Side-chain substitutions in a minibinder against a DUF302 protein

The target was a DUF302 domain-containing protein from Campylobacterales.

Target sequence: MVYIEKSEKSVQEVVDKIQEIIPNYKFGVQHIHNIKETLISKGIDFKNECQVLDVCNPKVANEFLTTDMSLSSIMPCKISIYEEDGETLIAMNSLAQLVDDINPDLTDIAQTTQKTILEIIKEAI

Starting binder sequence: SELERFYRFYEFFFRDEEEQLRYIYRNFGVNSRNEKVRRLFQRFLRFYERAETREQRLRAAAGFLYVYYYLFDEMDDDEFDDFMRDFVGLN

This is the structural model for those sequences.
């Protein structure tokens, strides 16, 4: 299940806003993948903006991974901000669904974590 | 202890020292609106800059995050310094 939102802001404006507000939710940006820049550097003429943010709360990550290391296959959480047909879109896979599929004992924590990330997105768009 | 377990996780999760410092600087140094976070970040930098070994730098970074996530509401600036001095091994 993928959550998709729209924004009137540019991709870079959404990325910048997320970086500004995310510490207020006790999350942080761990890494930013600029897909357009990467593809261009490899000689591919790629026109659309696309940035992928790896976001984490190290306290939550510690609880997940010390309980079940197989969850490393779906972490850190990714927020994709990309351009499609002149629009800025923001996509995130359901953390709650991914965790429920792997280890349902942790689904409640994943639901809470997902809600926080969706609130960050809602404030940034 | 919970602190040593968190440190072992942190050492695993952030393996590149540059990534570790970038994470803290990006999320707590530049963008924080919370005055206490900014004060503790500046105190963290003093410990980090005085560190002589890779182990001490990792402990400074992990200690700062541990306080932020687990002890933030319970700890004042002097208690932070005492905690960091003990955990990092500096004065």
């Amino acid at each position: 299940m993928v959550y998709i939102e729209k924004s009137e802001k540019s991709v870079q404006e959404v990325v910048d806003k997320i970086q500004e507000i995310i510490p207020n939710y006790k999350f942080g940006v761990q890494h930013i993948h600029n897909i357009k820049e990467t593809l261009i550097s490899k000689g591919i003429d790629f026109k659309n903006e696309c940035q992928v943010l790896d976001v984490c709360n190290p306290k939550v990550a510690n609880e997940f991974l010390t309980t079940d290391m197989s969850l490393s296959s779906i972490m850190p959480c990714k927020i994709s901000i990309y351009e499609e047909d002149g629009e800025t879109l923001i996509a995130m896979n359901s953390l709650a669904q991914l965790v429920d599929d792997i280890n349902p004992d942790l689904t409640d924590i994943a639901q809470t974590t997902q809600k926080t990330i969706l609130e960050i997105i809602k404030e940034a768009i | 202890s919970e602190l040593e377990r968190f440190y072992r996780f942190y050492e695993f999760f952030f393996r590149d020292e540059e990534e570790q410092l970038r994470y803290i600087y990006r999320n707590f140094g530049v963008n924080s609106r919370n005055e206490k976070v900014r004060r503790l970040f500046q105190r963290f930098l003093r410990f980090y800059e005085r560190a002589e070994t890779r182990e001490q730098r990792l402990r400074a970074a992990a200690g700062f995050l541990y306080v932020y996530y687990y002890l933030f509401d319970e700890m004042d600036d002097d208690e932070f310094d005492d905690f960091m001095r003990d955990f990092v091994g500096l004065n």

Every structure and effect on binding described here was predicted by computation, not measured.

The first trial combined F13W and Y23F. In the starting binder, F13 of helix 1 touched target Q30 and C56, while Y23 of helix 2 lay against G28, V29, Q30, C56 and P58 and hydrogen-bonded to the C56 backbone. Predicted affinity increased greatly, and this variant became the template, the running best against which the next was compared. W13 hydrogen-bonded to Q30 and reached further, to target A61, L65, M75 and P76; F23 kept the tyrosine's packing without its hydrogen bond. The indole's broader nonpolar contact may explain the gain, although the two substitutions were not separated.

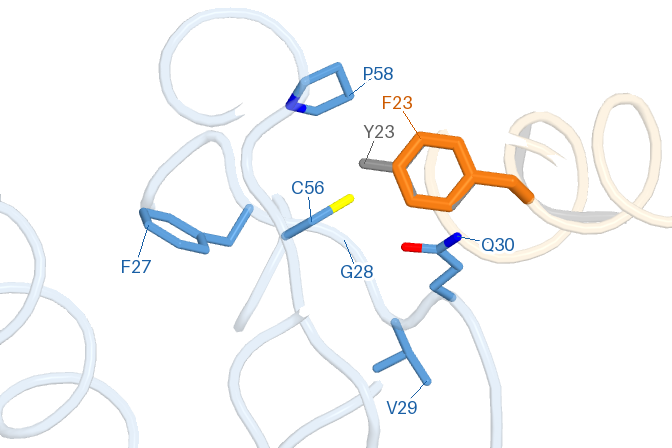
Y23F, with the old side chain in gray, the new in orange and target residues, including Q30, C56 and P58, in blue. Throughout, dashed lines are the polar contacts of just the one model drawn; the discussion ignores those that don't recur across predictions.

The second trial, N27M, replaced a helix 2 asparagine that touched target G28 and hydrogen-bonded to the V29 backbone. It was predicted to improve binding greatly and entered the template. Methionine settled against target P23, K26 and F27, suggesting that covering their hydrocarbon surfaces was worth more than the polar bond.

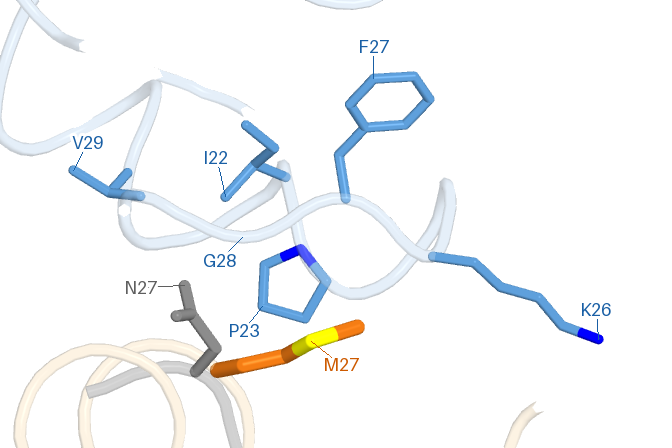
N27M among target P23, K26, F27, G28 and V29.

F23L next exchanged the binder ring lying on target G28, V29, Q30, C56 and P58 for a branched side chain. Predicted affinity decreased sharply. The variant could not be placed reliably on the target, so poorer packing by leucine remained a conjecture.

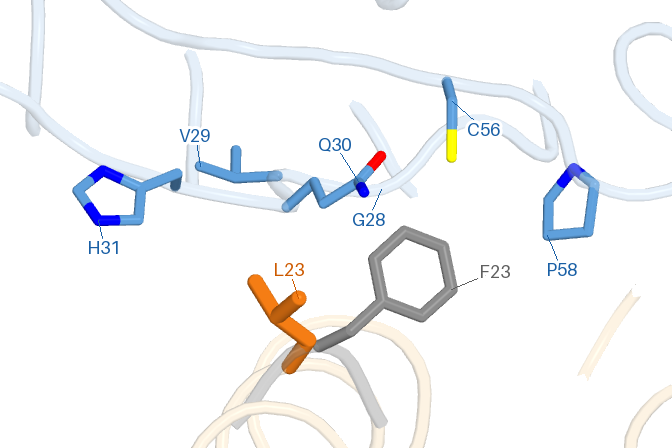
F23L superimposed on the template's pose, near target G28, Q30, C56 and P58.

In binder helix 4, Y69D replaced a tyrosine that hydrogen-bonded to the backbone of target K26 and contacted K26, N57, P58 and K59. The result was a large decrease in predicted affinity. Aspartate touched only K59, and a negative charge beside that lysine apparently could not compensate for the lost ring and hydroxyl.

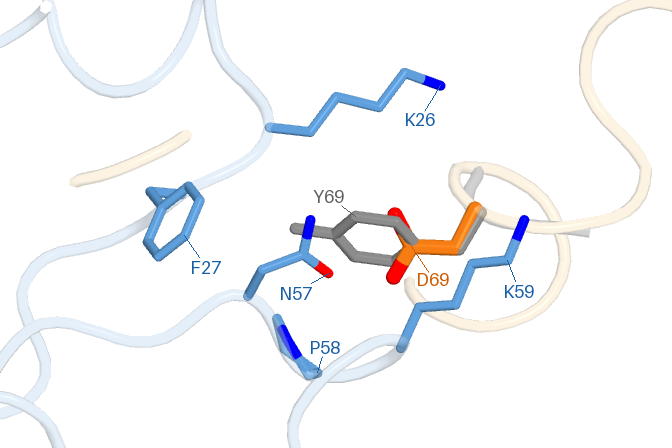
Y69D beside target K26, N57, P58 and K59.

R5Y altered a helix 1 arginine that only grazed target N62. This substitution was predicted to impair binding severely. No dependable binding arrangement emerged, and the arginine's marginal contact did not explain the loss.

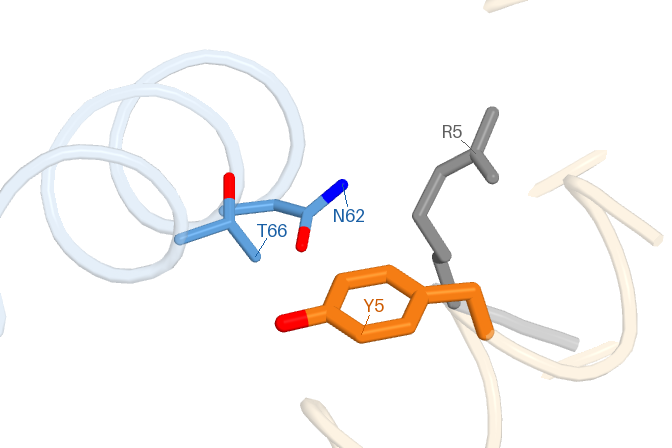
R5Y overlaid on the template's pose, with target N62 and T66.

Also in helix 1, Y10L replaced a tyrosine with no consistent target contact. Predicted affinity increased, and the substitution was carried forward. L10 merely brushed target P58, while binder F9 lost contact with P58 and binder F12 with L65. These changes offered no clear reason for the gain.

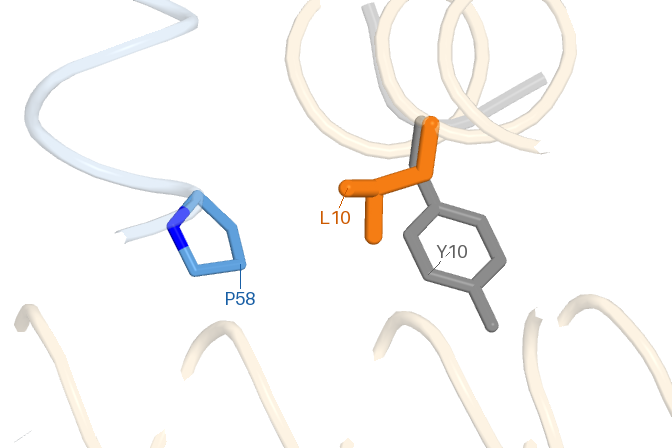
Y10L near target P58.

The seventh trial, M27N, restored the starting asparagine in place of the methionine resting on target P23, K26 and F27. It was predicted to impair binding. Asparagine recovered its contact with G28 and its bond to the V29 backbone, but binder W13 lost a backbone hydrogen bond to target Q30. As in the second trial, nonpolar packing seemed the better use of this position.

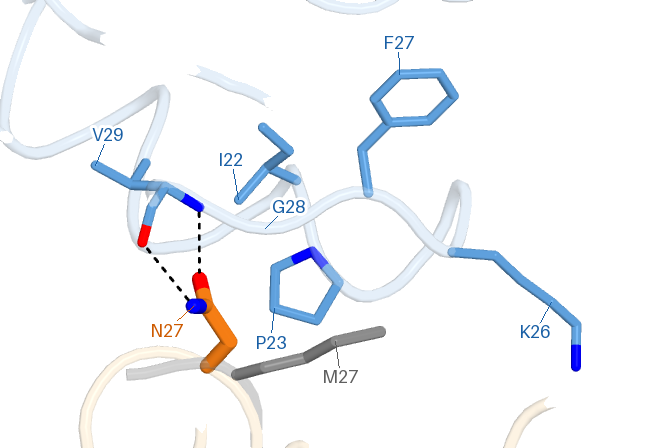
M27N with target P23, K26, F27, G28 and V29.

Y68Q changed a helix 4 tyrosine that leaned on target K26. Predicted affinity decreased. Glutamine found no lasting contact, and binder R26 lost its interactions with target V29 and Q30. The ring probably offered the lysine's hydrocarbon chain a surface that a flexible amide could not.

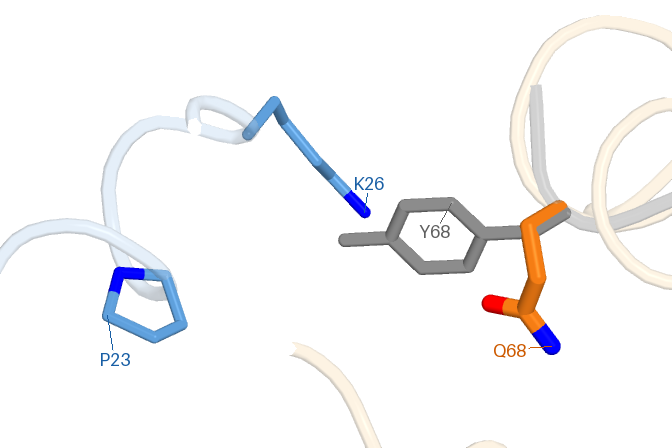
Y68Q beside target P23 and K26.

In the loop after binder helix 1, R15M replaced an arginine hydrogen-bonded to target H31. A steep decrease in predicted affinity followed. Methionine's side chain cannot donate such a bond, which may have contributed, but the modelled complex was too uncertain to confirm this.

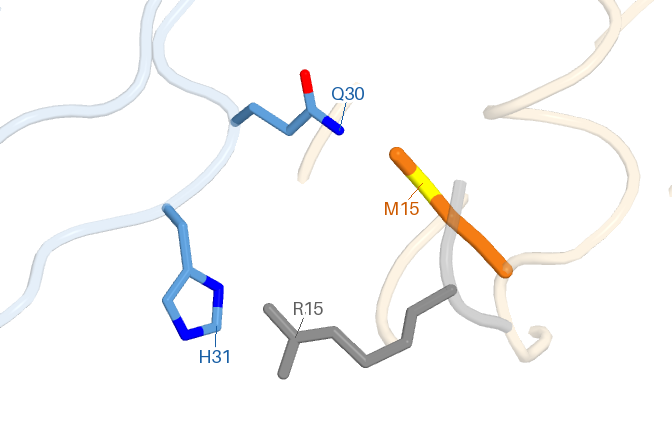
R15M superimposed on the template's pose, near target Q30 and H31.

The tenth trial made E19Y in helix 2, where glutamate touched target Q30. Predicted affinity was essentially unchanged, and the template kept E19. Tyrosine lay against target H31 instead, and the backbone bond from binder W13 to Q30 disappeared, so gains and losses may have cancelled.

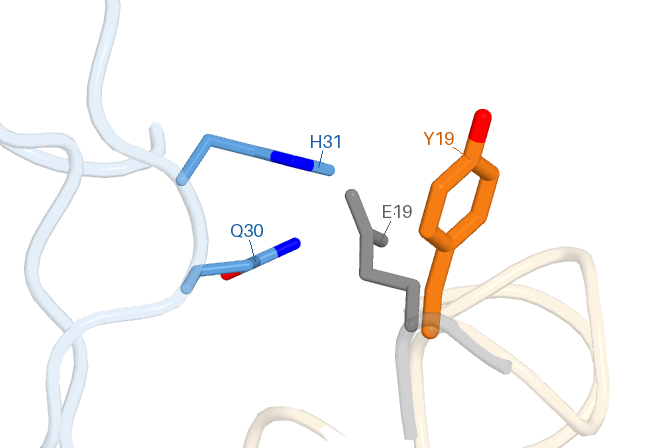
E19Y next to target Q30 and H31.

W13I and M27F were then introduced together. Binder W13 had hydrogen-bonded to target Q30 and packed against Q30, C56, A61, L65, M75 and P76, while binder M27 covered target P23, K26 and F27. The pair was predicted to impair binding. Isoleucine retained only the backbone bond to Q30, whereas the new phenylalanine kept methionine's partners and added G28. This pointed to position 13 as the likelier cause, though neither substitution was tested alone.

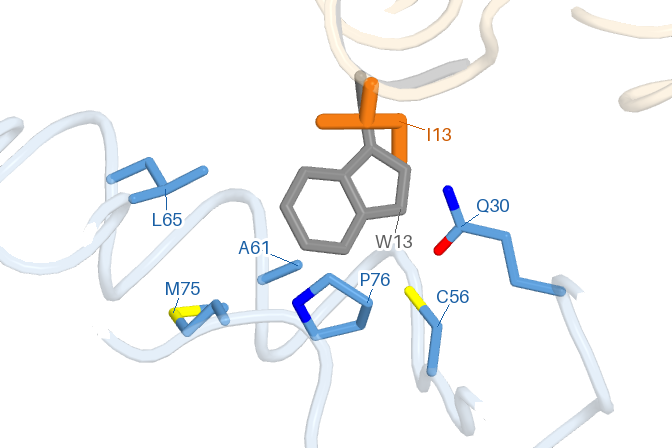
W13I among target Q30, C56, A61, L65, M75 and P76.

F9M replaced a helix 1 ring that sat against target A61, N62 and L65. It left predicted affinity about the same and was not adopted. Methionine reached the same residues, and binder F12 regained L65, suggesting that nonpolar bulk mattered more here than aromaticity.

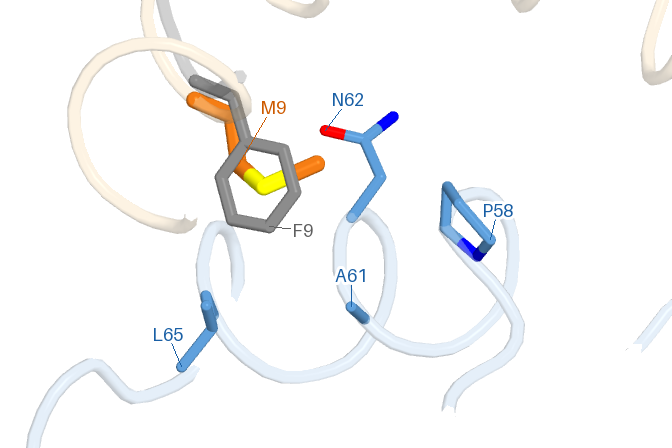
F9M facing target A61, N62 and L65.

The thirteenth trial repeated F23L on the template that now carried L10, with the phenylalanine still on target G28, V29, Q30, C56 and P58. Predicted affinity decreased. This time the complex could be modelled: leucine kept all those partners except Q30, while binder W13 lost its backbone bond to Q30 and binder M27 lost target P23. The flat ring probably filled the site better and helped seat its neighbors.

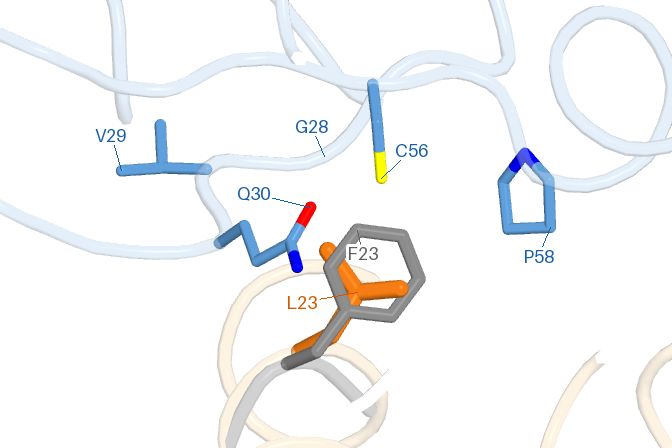
F23L against target G28, V29, Q30, C56 and P58.

Y70W enlarged a helix 4 residue that contacted target K59 and hydrogen-bonded to N62. No appreciable effect on binding was predicted, and the template stayed as it was. Tryptophan preserved the K59 contact without the bond, which therefore appeared dispensable.

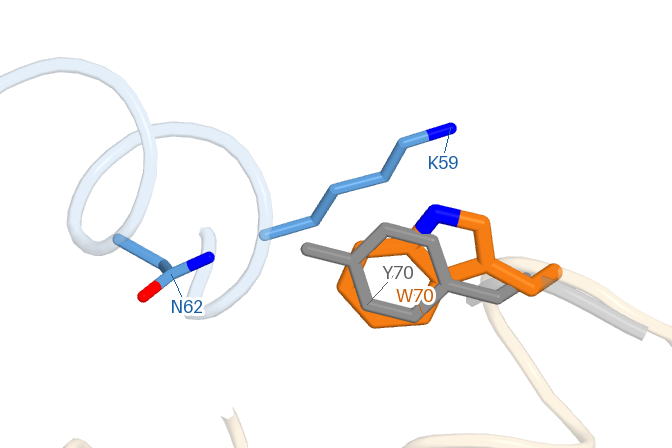
Y70W beside target K59 and N62.

W13N put a small amide in place of the binder indole that bonded to target Q30 and spanned C56, A61, L65, M75 and P76. Predicted affinity decreased greatly. Asparagine still touched and hydrogen-bonded to Q30 but reached none of the others, and binder F9 shifted from target N62 and L65 toward C56. The tryptophan's value thus seemed to lie chiefly in filling the nonpolar patch.

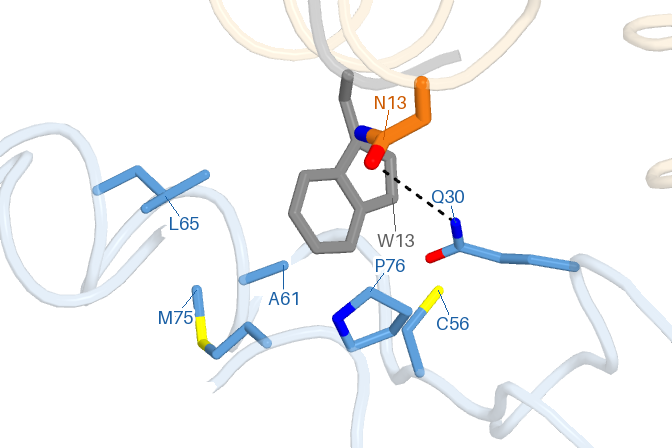
W13N with target Q30, C56, A61, L65, M75 and P76.

Y70F removed only the hydroxyl from the binder tyrosine that met target K59 and bonded to N62. Predicted affinity held roughly level, and Y70 was retained. Like tryptophan, phenylalanine kept the K59 contact, supporting the inference that the hydrogen bond added little.

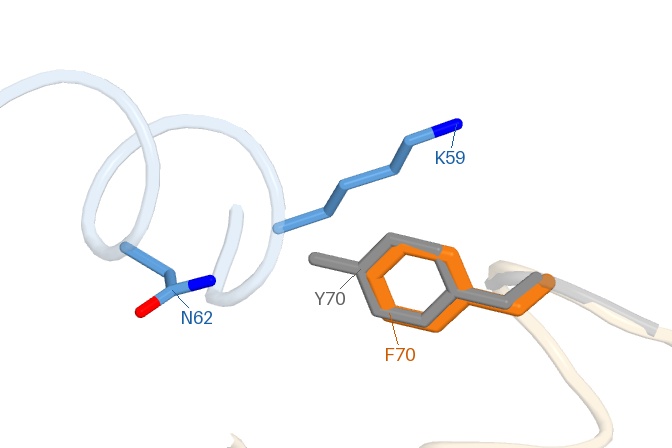
Y70F near target K59 and N62.

Y69T shortened the binder side chain that bonded to the target K26 backbone and rested on N57, P58 and K59. It was predicted to impair binding substantially. Threonine contacted only K59, and binder W13 lost its backbone bond to Q30. Despite having a hydroxyl, threonine, like aspartate, was presumably too short to bridge this site.

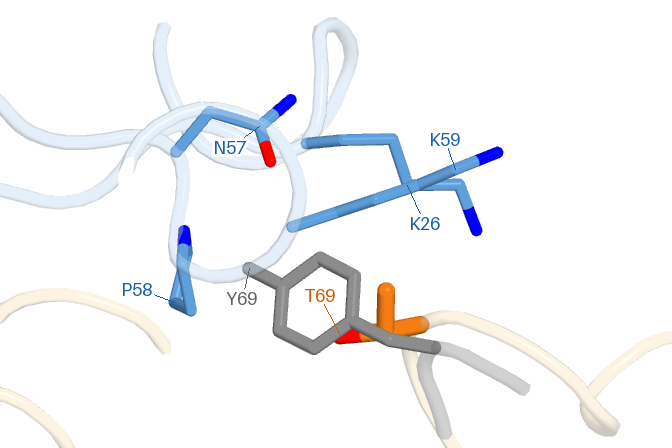
Y69T among target K26, N57, P58 and K59.

The best design overall carried Y10L, F13W, Y23F and N27M. Its interface was modelled with confidence, and its predicted affinity was far above that of the starting binder.

Final binder sequence: SELERFYRFLEFWFRDEEEQLRFIYRMFGVNSRNEKVRRLFQRFLRFYERAETREQRLRAAAGFLYVYYYLFDEMDDDEFDDFMRDFVGLN

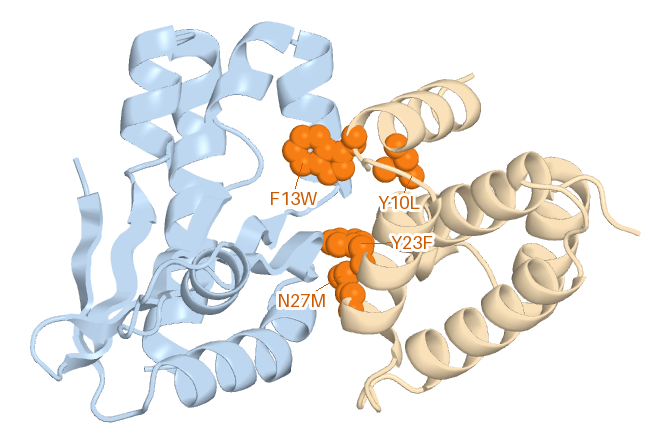
The final complex, with the target in pale blue, the binder in pale orange and side chains differing from the start as orange spheres.

Taken together, the predictions favored an interface carried by large aromatic and nonpolar side chains. They preferred tryptophan at binder position 13, spanning target Q30 and the patch around L65, M75 and P76; phenylalanine over leucine at 23, against target G28 to Q30; and methionine over asparagine at 27, against target P23, K26 and F27. In helix 4 they favored tyrosine at 69, bridging the target K26 backbone and N57 to K59, and tyrosine over glutamine at 68. Arginine was preferred at 15, within bonding reach of target H31, as were arginine at 5 and leucine at 10 for reasons the contacts left unclear. There was latitude for methionine at 9, tyrosine at 19 and other aromatic rings at 70. The predictions argued especially against short polar side chains at 13 and 69, and against giving up broad packing for a hydrogen bond.